# Nanobody variants against a HicB family antitoxin

The target is a type II toxin-antitoxin system HicB family antitoxin from Enterobacterales, possibly a single domain of it. HicB proteins neutralise their partner toxin, HicA. The binder is a nanobody (VHH) of 126 residues, and numbering is sequential along each chain.

Target sequence: MRIKMKVQNIMVVAGLPAVISYEPEIGMFRGKFLGLSGYCDFISDSIQGLQDEGEISLHEYLEDCSASGIEPYAGQEKLLQIT

Starting binder sequence: QVQLVESGGGLVQAGGSLRLSCAASGNIFNIRIMGWYRQTPGSQRELVATIRYRDGTFAGNTNYVDSVKGRFTISGDNAKNTVYLQMSSLKPEDTAVYYCNLLQRSEGNHETEVYWGQGTQVTVSS

Structure prediction before any mutation:
Amino acid sequence: MRIKMKVQNIMVVAGLPAVISYEPEIGMFRGKFLGLSGYCDFISDSIQGLQDEGEISLHEYLEDCSASGIEPYAGQEKLLQIT
Amino acid sequence: QVQLVESGGGLVQAGGSLRLSCAASGNIFNIRIMGWYRQTPGSQRELVATIRYRDGTFAGNTNYVDSVKGRFTISGDNAKNTVYLQMSSLKPEDTAVYYCNLLQRSEGNHETEVYWGQGTQVTVSS
Repeated sequence: MRIKMKVQNIMVVAGLPAVISYEPEIGMFRGKFLGLSGYCDFISDSIQGLQDEGEISLHEYLEDCSASGIEPYAGQEKLLQIT
Repeated sequence: QVQLVESGGGLVQAGGSLRLSCAASGNIFNIRIMGWYRQTPGSQRELVATIRYRDGTFAGNTNYVDSVKGRFTISGDNAKNTVYLQMSSLKPEDTAVYYCNLLQRSEGNHETEVYWGQGTQVTVSS
């Protein structure tokens, strides 16, 4: 019996890992950064375009965090509450 | 909210040319990519051509579906937030409703927003 594992497509964009998925309605690739305190995605019609778009999106995310006084990276994970 | 208005469709003989236009208006903040799609009845929309928006201009890469390479050219006018599809050497199989598409970065939450036009009919007779 084979164990079926879910494989995520991870790409390093601007020095950070991002999960890559296909968006069939628009026929394009979407990346979503991992390890951020908030949400940041990017979309392109090519893998090289994802590198470019991710760099732009991350830069804008970091600028917004700086302007708002928000820590941009995920900190220590919260402890699970067991009740 | 963004509105996309396509124009330039119509009836043309095989081997002819058409130029489609798509004008974007409304709450335009940060366009990332614009493109053209086409759809025949009973089929999913097919991506035809895209153009990337970089640093406030249509200076990014273009991409095309294989069936239109060398025949169709996408271009943009930054000042008018408008993209064009120049279609040449048209074939009956290019007959479809052509839709404009716009992807922009939302203000304030870093999500990608997706907008569609109403479509314009292109009919290529043999």

Structures and outcomes alike are computed: each effect is a structure prediction model's score for the interface, and no experiment has confirmed any of them.

In the starting model, the nanobody sits across target helix residues D52 to D64, the strand residues around M28 and D41 to I43, and nearby loops. Much of this surface is acidic. In CDR2, R52 forms salt bridges with target D52 and E53, T50 hydrogen-bonds to D45, and R54 lies against I56. In CDR1, I33 rests on M28. CDR3 does the most: R105 pairs with E60, H110 nestles among C40, E60, Y61 and D64, E111 lies on Y39, and T112 bonds to D41 through both backbone and side chain. Framework residues Y37 and W116 cover I26.

Each variant below is built on the best design so far, called the reference, and is compared with it.

## 1. R54I

The substitution R54I swaps a charged CDR2 side chain for a hydrophobic one. Binding to the target after R54I is predicted to improve, tentatively, and the substitution is kept. R54 lies against target I56, whereas I54 makes no lasting contact. Elsewhere, binder R105 gains a hydrogen bond to S57 and L47 loses its contact with M28. The contacts do not clearly explain the gain; one inference is that arginine's charge is poorly used beside a hydrophobic isoleucine.

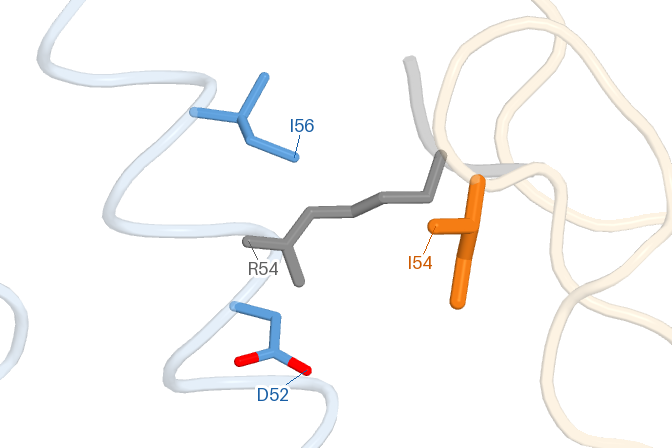
Close-up of R54I near target residues D52 and I56, with the old side chain in gray, the new one in orange and the target's residues in blue. Only one of the repeated predictions is pictured each time, with dashes for its possible hydrogen bonds; the text goes by what most predictions agree on, which may be fewer bonds.

## 2. N30D/G108F/T112S

This variant combines N30D in CDR1 with G108F and T112S in CDR3. For N30D/G108F/T112S, the interface with the target is predicted to bind worse, so the reference stays. N30 hydrogen-bonds to target E60, while D30 places a second negative charge near it, a plausible source of repulsion. F108 finds no stable partner on the target, and S112 keeps the contacts of T112 with D41 and I43. With three substitutions together, the loss cannot be pinned on any one.

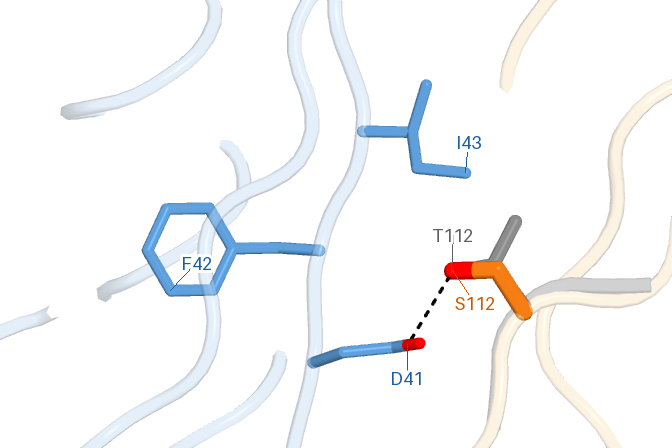
Close-up of T112S with target residues D41, F42 and I43.

## 3. E111R

The substitution E111R reverses the charge of a CDR3 side chain. Carrying E111R, the binder is predicted to form a stronger interaction with the target than the reference does, and the substitution is kept. Both E111 and R111 lie against the ring of target Y39, and no other contact change is seen. The contacts therefore do not explain the gain.

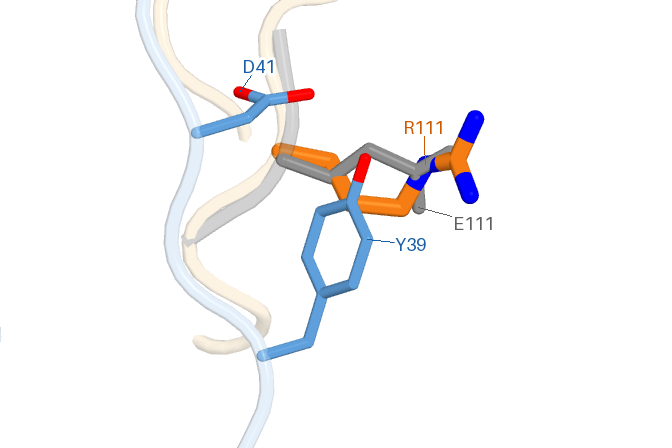
Close-up of E111R with target residues Y39 and D41.

## 4. R52W

The substitution R52W replaces a CDR2 arginine with a large aromatic residue. When R52W is introduced, the complex with the target is predicted to be much weaker, and the reference stays. R52 forms a salt bridge with target D52. W52 cannot, and in the model the binder shifts to a different pose, where the tryptophan lies against G38, Y61, C65 and I70. The likely reason is the loss of a positive charge facing an acidic patch.

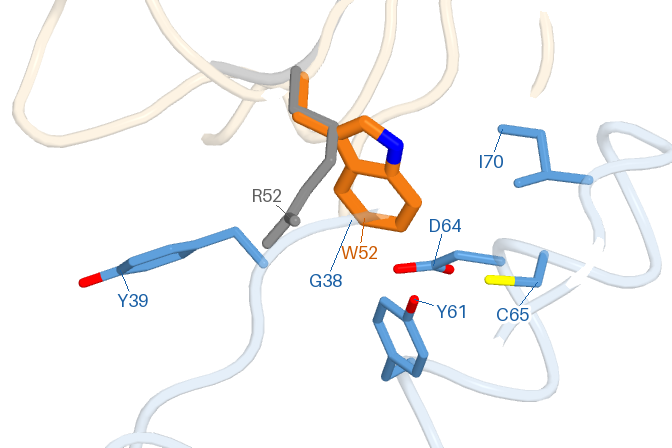
Close-up of R52W, with the old binder laid onto the new pose and target residues G38, Y39, Y61, D64, C65 and I70 drawn.

## 5. H110R

The substitution H110R puts a longer, fully charged side chain at the centre of CDR3. The H110R variant is thought to leave this binder far less able to bind the target, by the model's estimate, and it is not carried forward. On paper this is surprising. R110 keeps the contacts with C40, E60 and Y61 and the backbone bond with D41, and it adds salt bridges to E60 and D64. Around it, R105 trades its salt bridge with D41 for one with E53, and R111 gains a hydrogen bond to Y39 but comes near the like-charged R30. These contacts do not account for so large a loss.

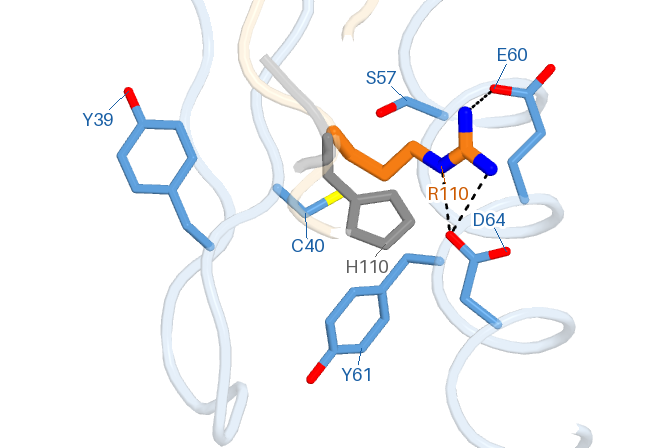
Close-up of H110R with target residues Y39, C40, S57, E60, Y61 and D64.

## 6. G108I

The substitution G108I adds a hydrophobic side chain to CDR3. Swapping in G108I is predicted to leave the binder about as good a binder of the target, so the reference stays. Neither G108 nor I108 has a lasting contact with the target. Nearby, R105 exchanges its salt bridge with D41 for one with E53, R111 gains a hydrogen bond to Y39, and H110 loses touch with C40. The likely reason for the small effect is that the new side chain meets nothing on the target.

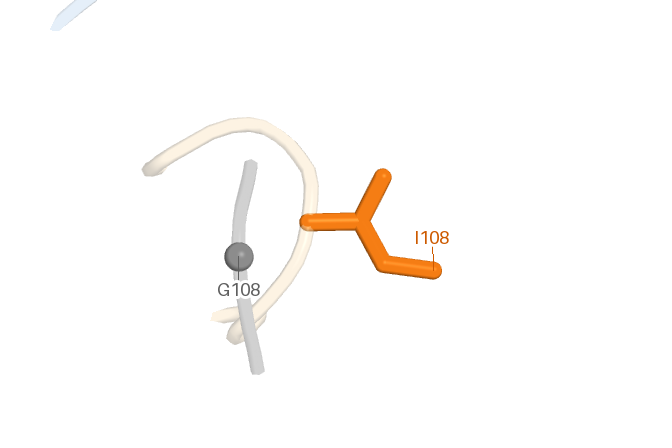
Close-up of G108I, with no target residue close enough to be drawn.

## 7. I33N/H110K/R111K

This variant joins I33N in CDR1 to H110K and R111K in CDR3. Binding to the target after I33N/H110K/R111K is predicted to be reduced, tentatively, and the reference stays. I33 rests on target M28, and the polar N33 scarcely reaches it. H110 holds C40, E60, Y61 and D64 and pairs backbone to backbone with D41, but K110 only grazes Y39 and D41. K111 still lies on Y39, while R32 loses its contact with E53. The lost contacts at 33 and 110 fit the result, though the three substitutions cannot be separated.

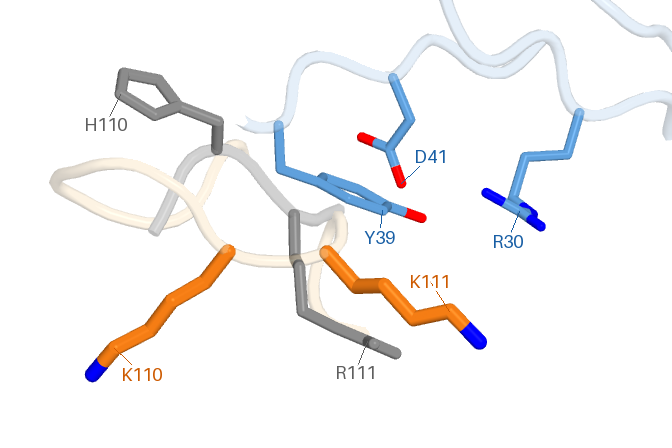
Close-up of H110K and R111K, with the old binder laid onto the new pose and target residues R30, Y39 and D41 drawn.

## 8. N30D

Here N30D is made alone. For the N30D variant, the interface with the target is predicted to bind about equally well, and the reference stays. The hydrogen bond from N30 to target E60 gives way to two negative charges near each other. That should be unfavourable, yet the model shows no clear penalty, so this contact probably contributes little.

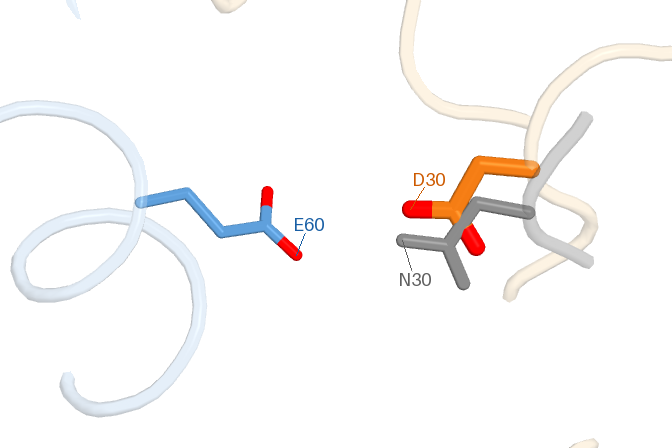
Close-up of N30D with target residue E60.

## 9. T50S

The substitution T50S trims one methyl group from a CDR2 side chain. Carrying T50S, the binder is predicted to form an interaction with the target that roughly matches that of the reference, which stays. Both T50 and S50 hydrogen-bond to target D45. The shared hydroxyl group is the likely reason so little changes.

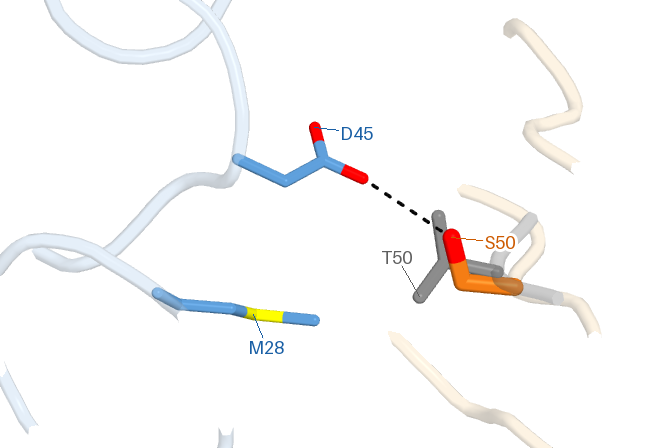
Close-up of T50S with target residues M28 and D45.

## 10. N109T

The substitution N109T exchanges one small polar CDR3 residue for another. When N109T is introduced, the complex with the target is predicted to be about the same, and the reference stays. N109 and T109 both sit at the margin of the interface, with only a glancing contact to Y39, so there is probably little here to gain or lose.

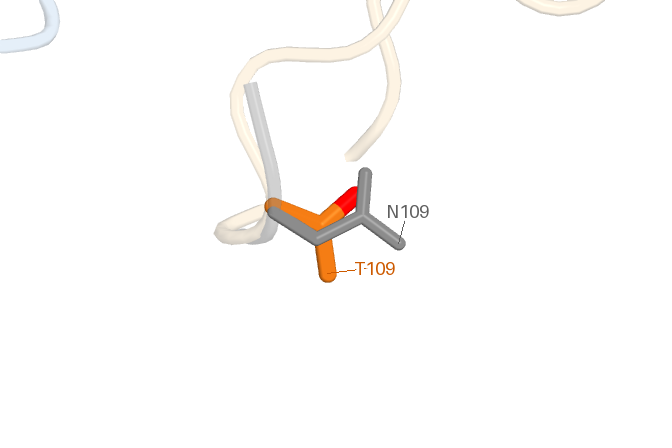
Close-up of N109T, with no target residue close enough to be drawn.

## 11. S106G

The substitution S106G removes a small polar side chain from CDR3. The S106G variant is thought to leave this binder about as able to bind the target, again as a prediction, and the reference stays. Neither S106 nor G106 has a lasting contact with the target, which probably explains the flat result.

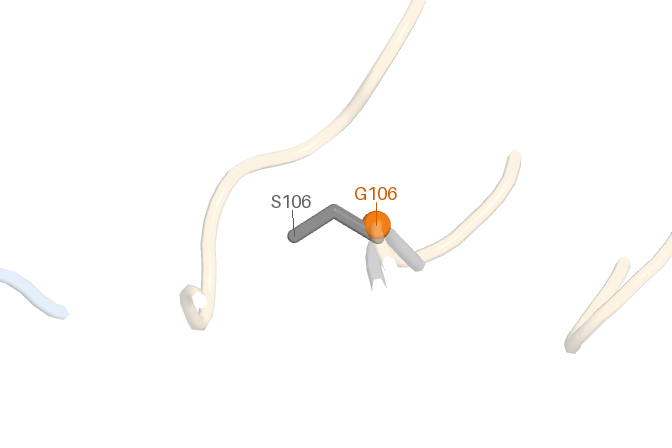
Close-up of S106G, with no target residue close enough to be drawn.

## 12. R52K/R105E/R111Y

This variant combines R52K in CDR2 with R105E and R111Y in CDR3. Swapping in R52K/R105E/R111Y is predicted to leave the binder a much weaker binder of the target, and the reference stays. In the reference, R52 pairs with target D52, R105 with D41 and E60, and R111 lies on Y39. The variant's placement is too uncertain for its new contacts to be read. R105E sets a negative charge where the target is acidic, a likely contributor, but the substitutions are not tested apart.

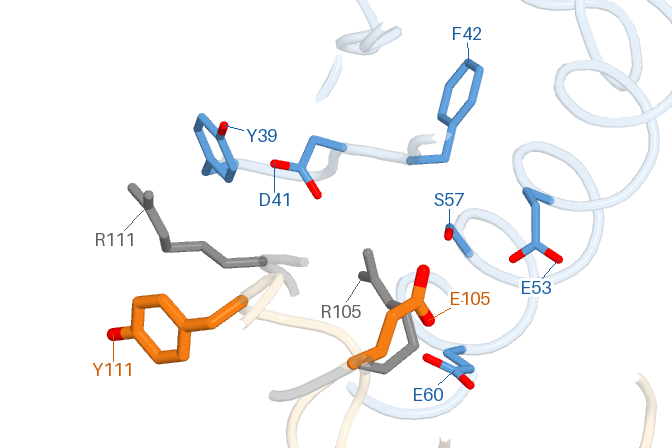
Close-up of R105E and R111Y, with the variant laid onto the earlier design's pose and target residues Y39, D41, F42, E53, S57 and E60 drawn.

## 13. R52P

The substitution R52P puts a short, uncharged residue in CDR2. Binding to the target after R52P is predicted to be reduced, tentatively, and the reference stays. R52 forms a salt bridge with target D52, while P52 has no lasting contact. R105 swaps its salt bridge with D41 for one with E53. The likely reason for the loss is that proline cannot replace the arginine's charge.

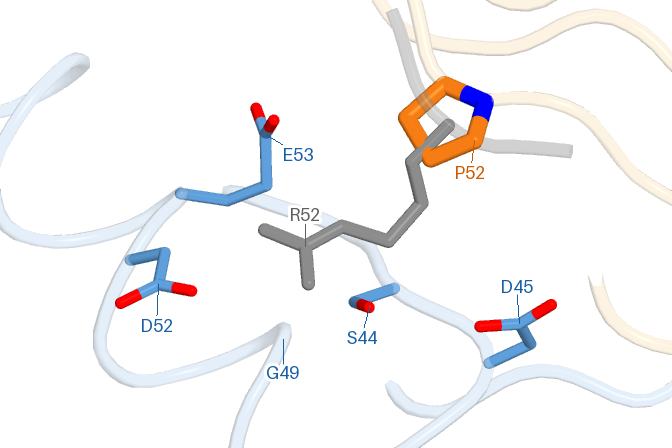
Close-up of R52P with target residues S44, D45, G49, D52 and E53.

## 14. I33G/R105Y/G108I

This variant joins I33G in CDR1 to R105Y and G108I in CDR3. For I33G/R105Y/G108I, the interface with the target is predicted to bind better, and all three substitutions are kept. G33 gives up the contact with target M28, which T50 now covers. R105 loses its salt bridges with D41 and E60; Y105 instead lies against S57 and E60, and its side chain bonds to the backbone of S57. I108 still touches nothing lasting. R32 gains a salt bridge with E60 and a hydrogen bond to S57, perhaps offsetting the lost charge pairs, but the gain belongs to the set.

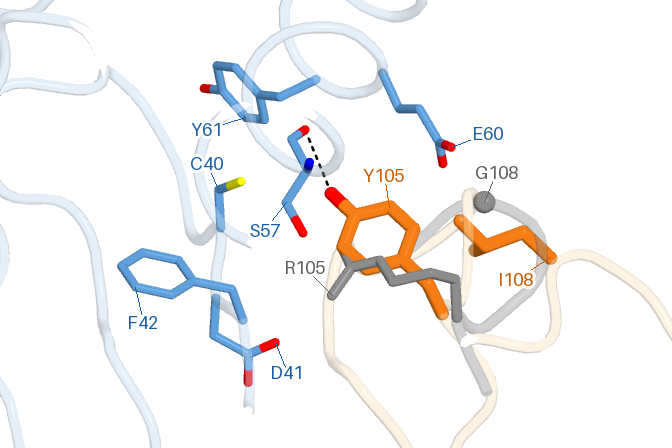
Close-up of R105Y and G108I with target residues C40, D41, F42, S57, E60 and Y61.

## 15. R32I/R52H/R111H

This variant replaces three arginines: R32I in CDR1, R52H in CDR2 and R111H in CDR3. Carrying R32I/R52H/R111H, the binder is predicted to form a far weaker interaction with the target than the reference does, and the reference stays. R32 forms salt bridges with target E53 and E60, R52 does so with D52 and E53, and R111 contacts Y39. The model does not settle on a reliable placement, so the new contacts are unknown. Losing positive charge against acidic residues is the likely reason, without singling out one substitution.

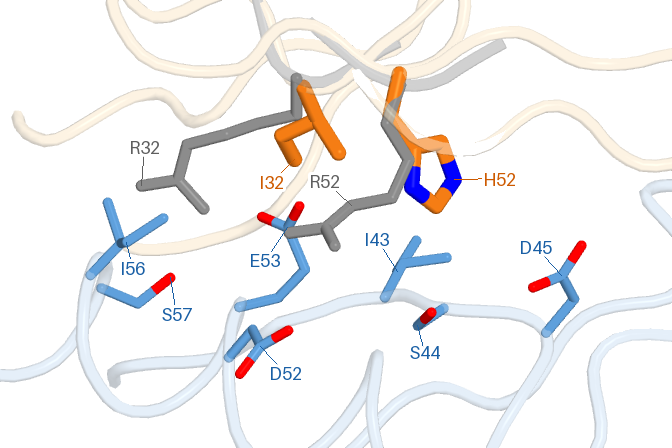
Close-up of R32I and R52H, with the variant laid onto the earlier design's pose and target residues I43, S44, D45, D52, E53, I56 and S57 drawn.

## 16. R32H/Y105V/T112R

This variant combines R32H in CDR1 with Y105V and T112R in CDR3. When R32H/Y105V/T112R is introduced, the complex with the target is predicted to be much weaker, and the reference stays. R32 pairs with target E53 and E60, Y105 contacts S57 and E60, and T112 bonds to D41 and rests on I43. The variant's pose is again unreliable. Valine cannot make the side-chain hydrogen bond of Y105, which may contribute, but the three effects cannot be divided.

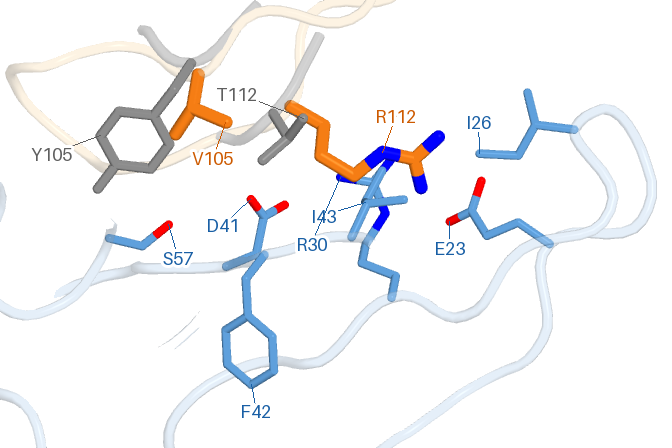
Close-up of T112R and Y105V, with the variant laid onto the earlier design's pose and target residues E23, I26, R30, D41, F42, I43 and S57 drawn.

## 17. E107I

The substitution E107I exchanges a negative CDR3 side chain for a hydrophobic one. The E107I variant is thought to leave this binder less able to bind the target, as far as the model can tell, and the reference stays. E107 sits near the like-charged target E60, so removing it might be expected to help. Instead, I107 lies against D64, and H110 loses its contact with C40. A hydrophobic side chain beside an acid is a poor match, which may be the reason.

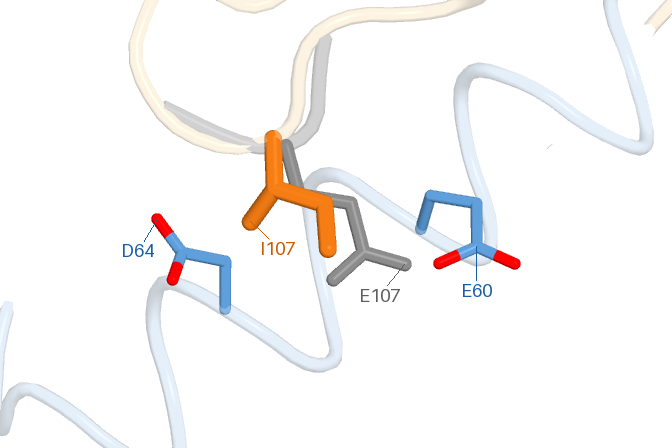
Close-up of E107I with target residues E60 and D64.

## The final design

The best design is the I33G/R105Y/G108I variant, which also carries R54I and E111R. It is predicted to bind far better than the starting design.

Final binder sequence: QVQLVESGGGLVQAGGSLRLSCAASGNIFNIRGMGWYRQTPGSQRELVATIRYIDGTFAGNTNYVDSVKGRFTISGDNAKNTVYLQMSSLKPEDTAVYYCNLLQYSEINHRTEVYWGQGTQVTVSS

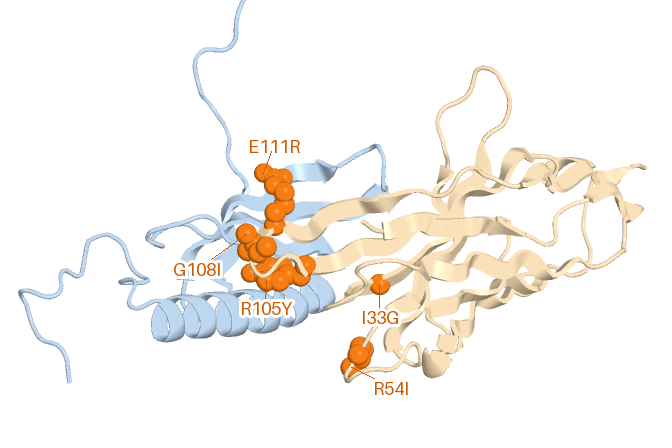
The whole final complex, with the target in pale blue, the binder in pale orange and the side chains that differ from the start as orange spheres.

## What this target wants from a binder

The predictions favor positive charge facing the acidic helix. R52 is the clearest case: tryptophan and proline each weaken the predicted complex on their own, and lysine and histidine appear only in sets that fail. R32, which reaches E53 and E60, also looks valuable, though it is changed only in failing sets.

Charge alone is not enough. At 110, the predictions favor histidine, set among C40, Y61 and D64: arginine does much worse despite new salt bridges, and lysine appears in a weaker set. At 105, tyrosine belongs to an improving set, while glutamate and valine belong to failing ones. At 112, threonine, bonded to D41, is best left alone, since serine and arginine occur only in losing sets.

Arginine is favored over glutamate at 111, against Y39, and isoleucine over arginine at 54. At 107, glutamate is favored over isoleucine, despite its acidic neighbour. Glycine at 33 is supported only as part of a set. Positions 30, 50, 106 and 109 tolerate the single changes tried, as does 108 with isoleucine, so they offer room for variation more than a route to tighter predicted binding.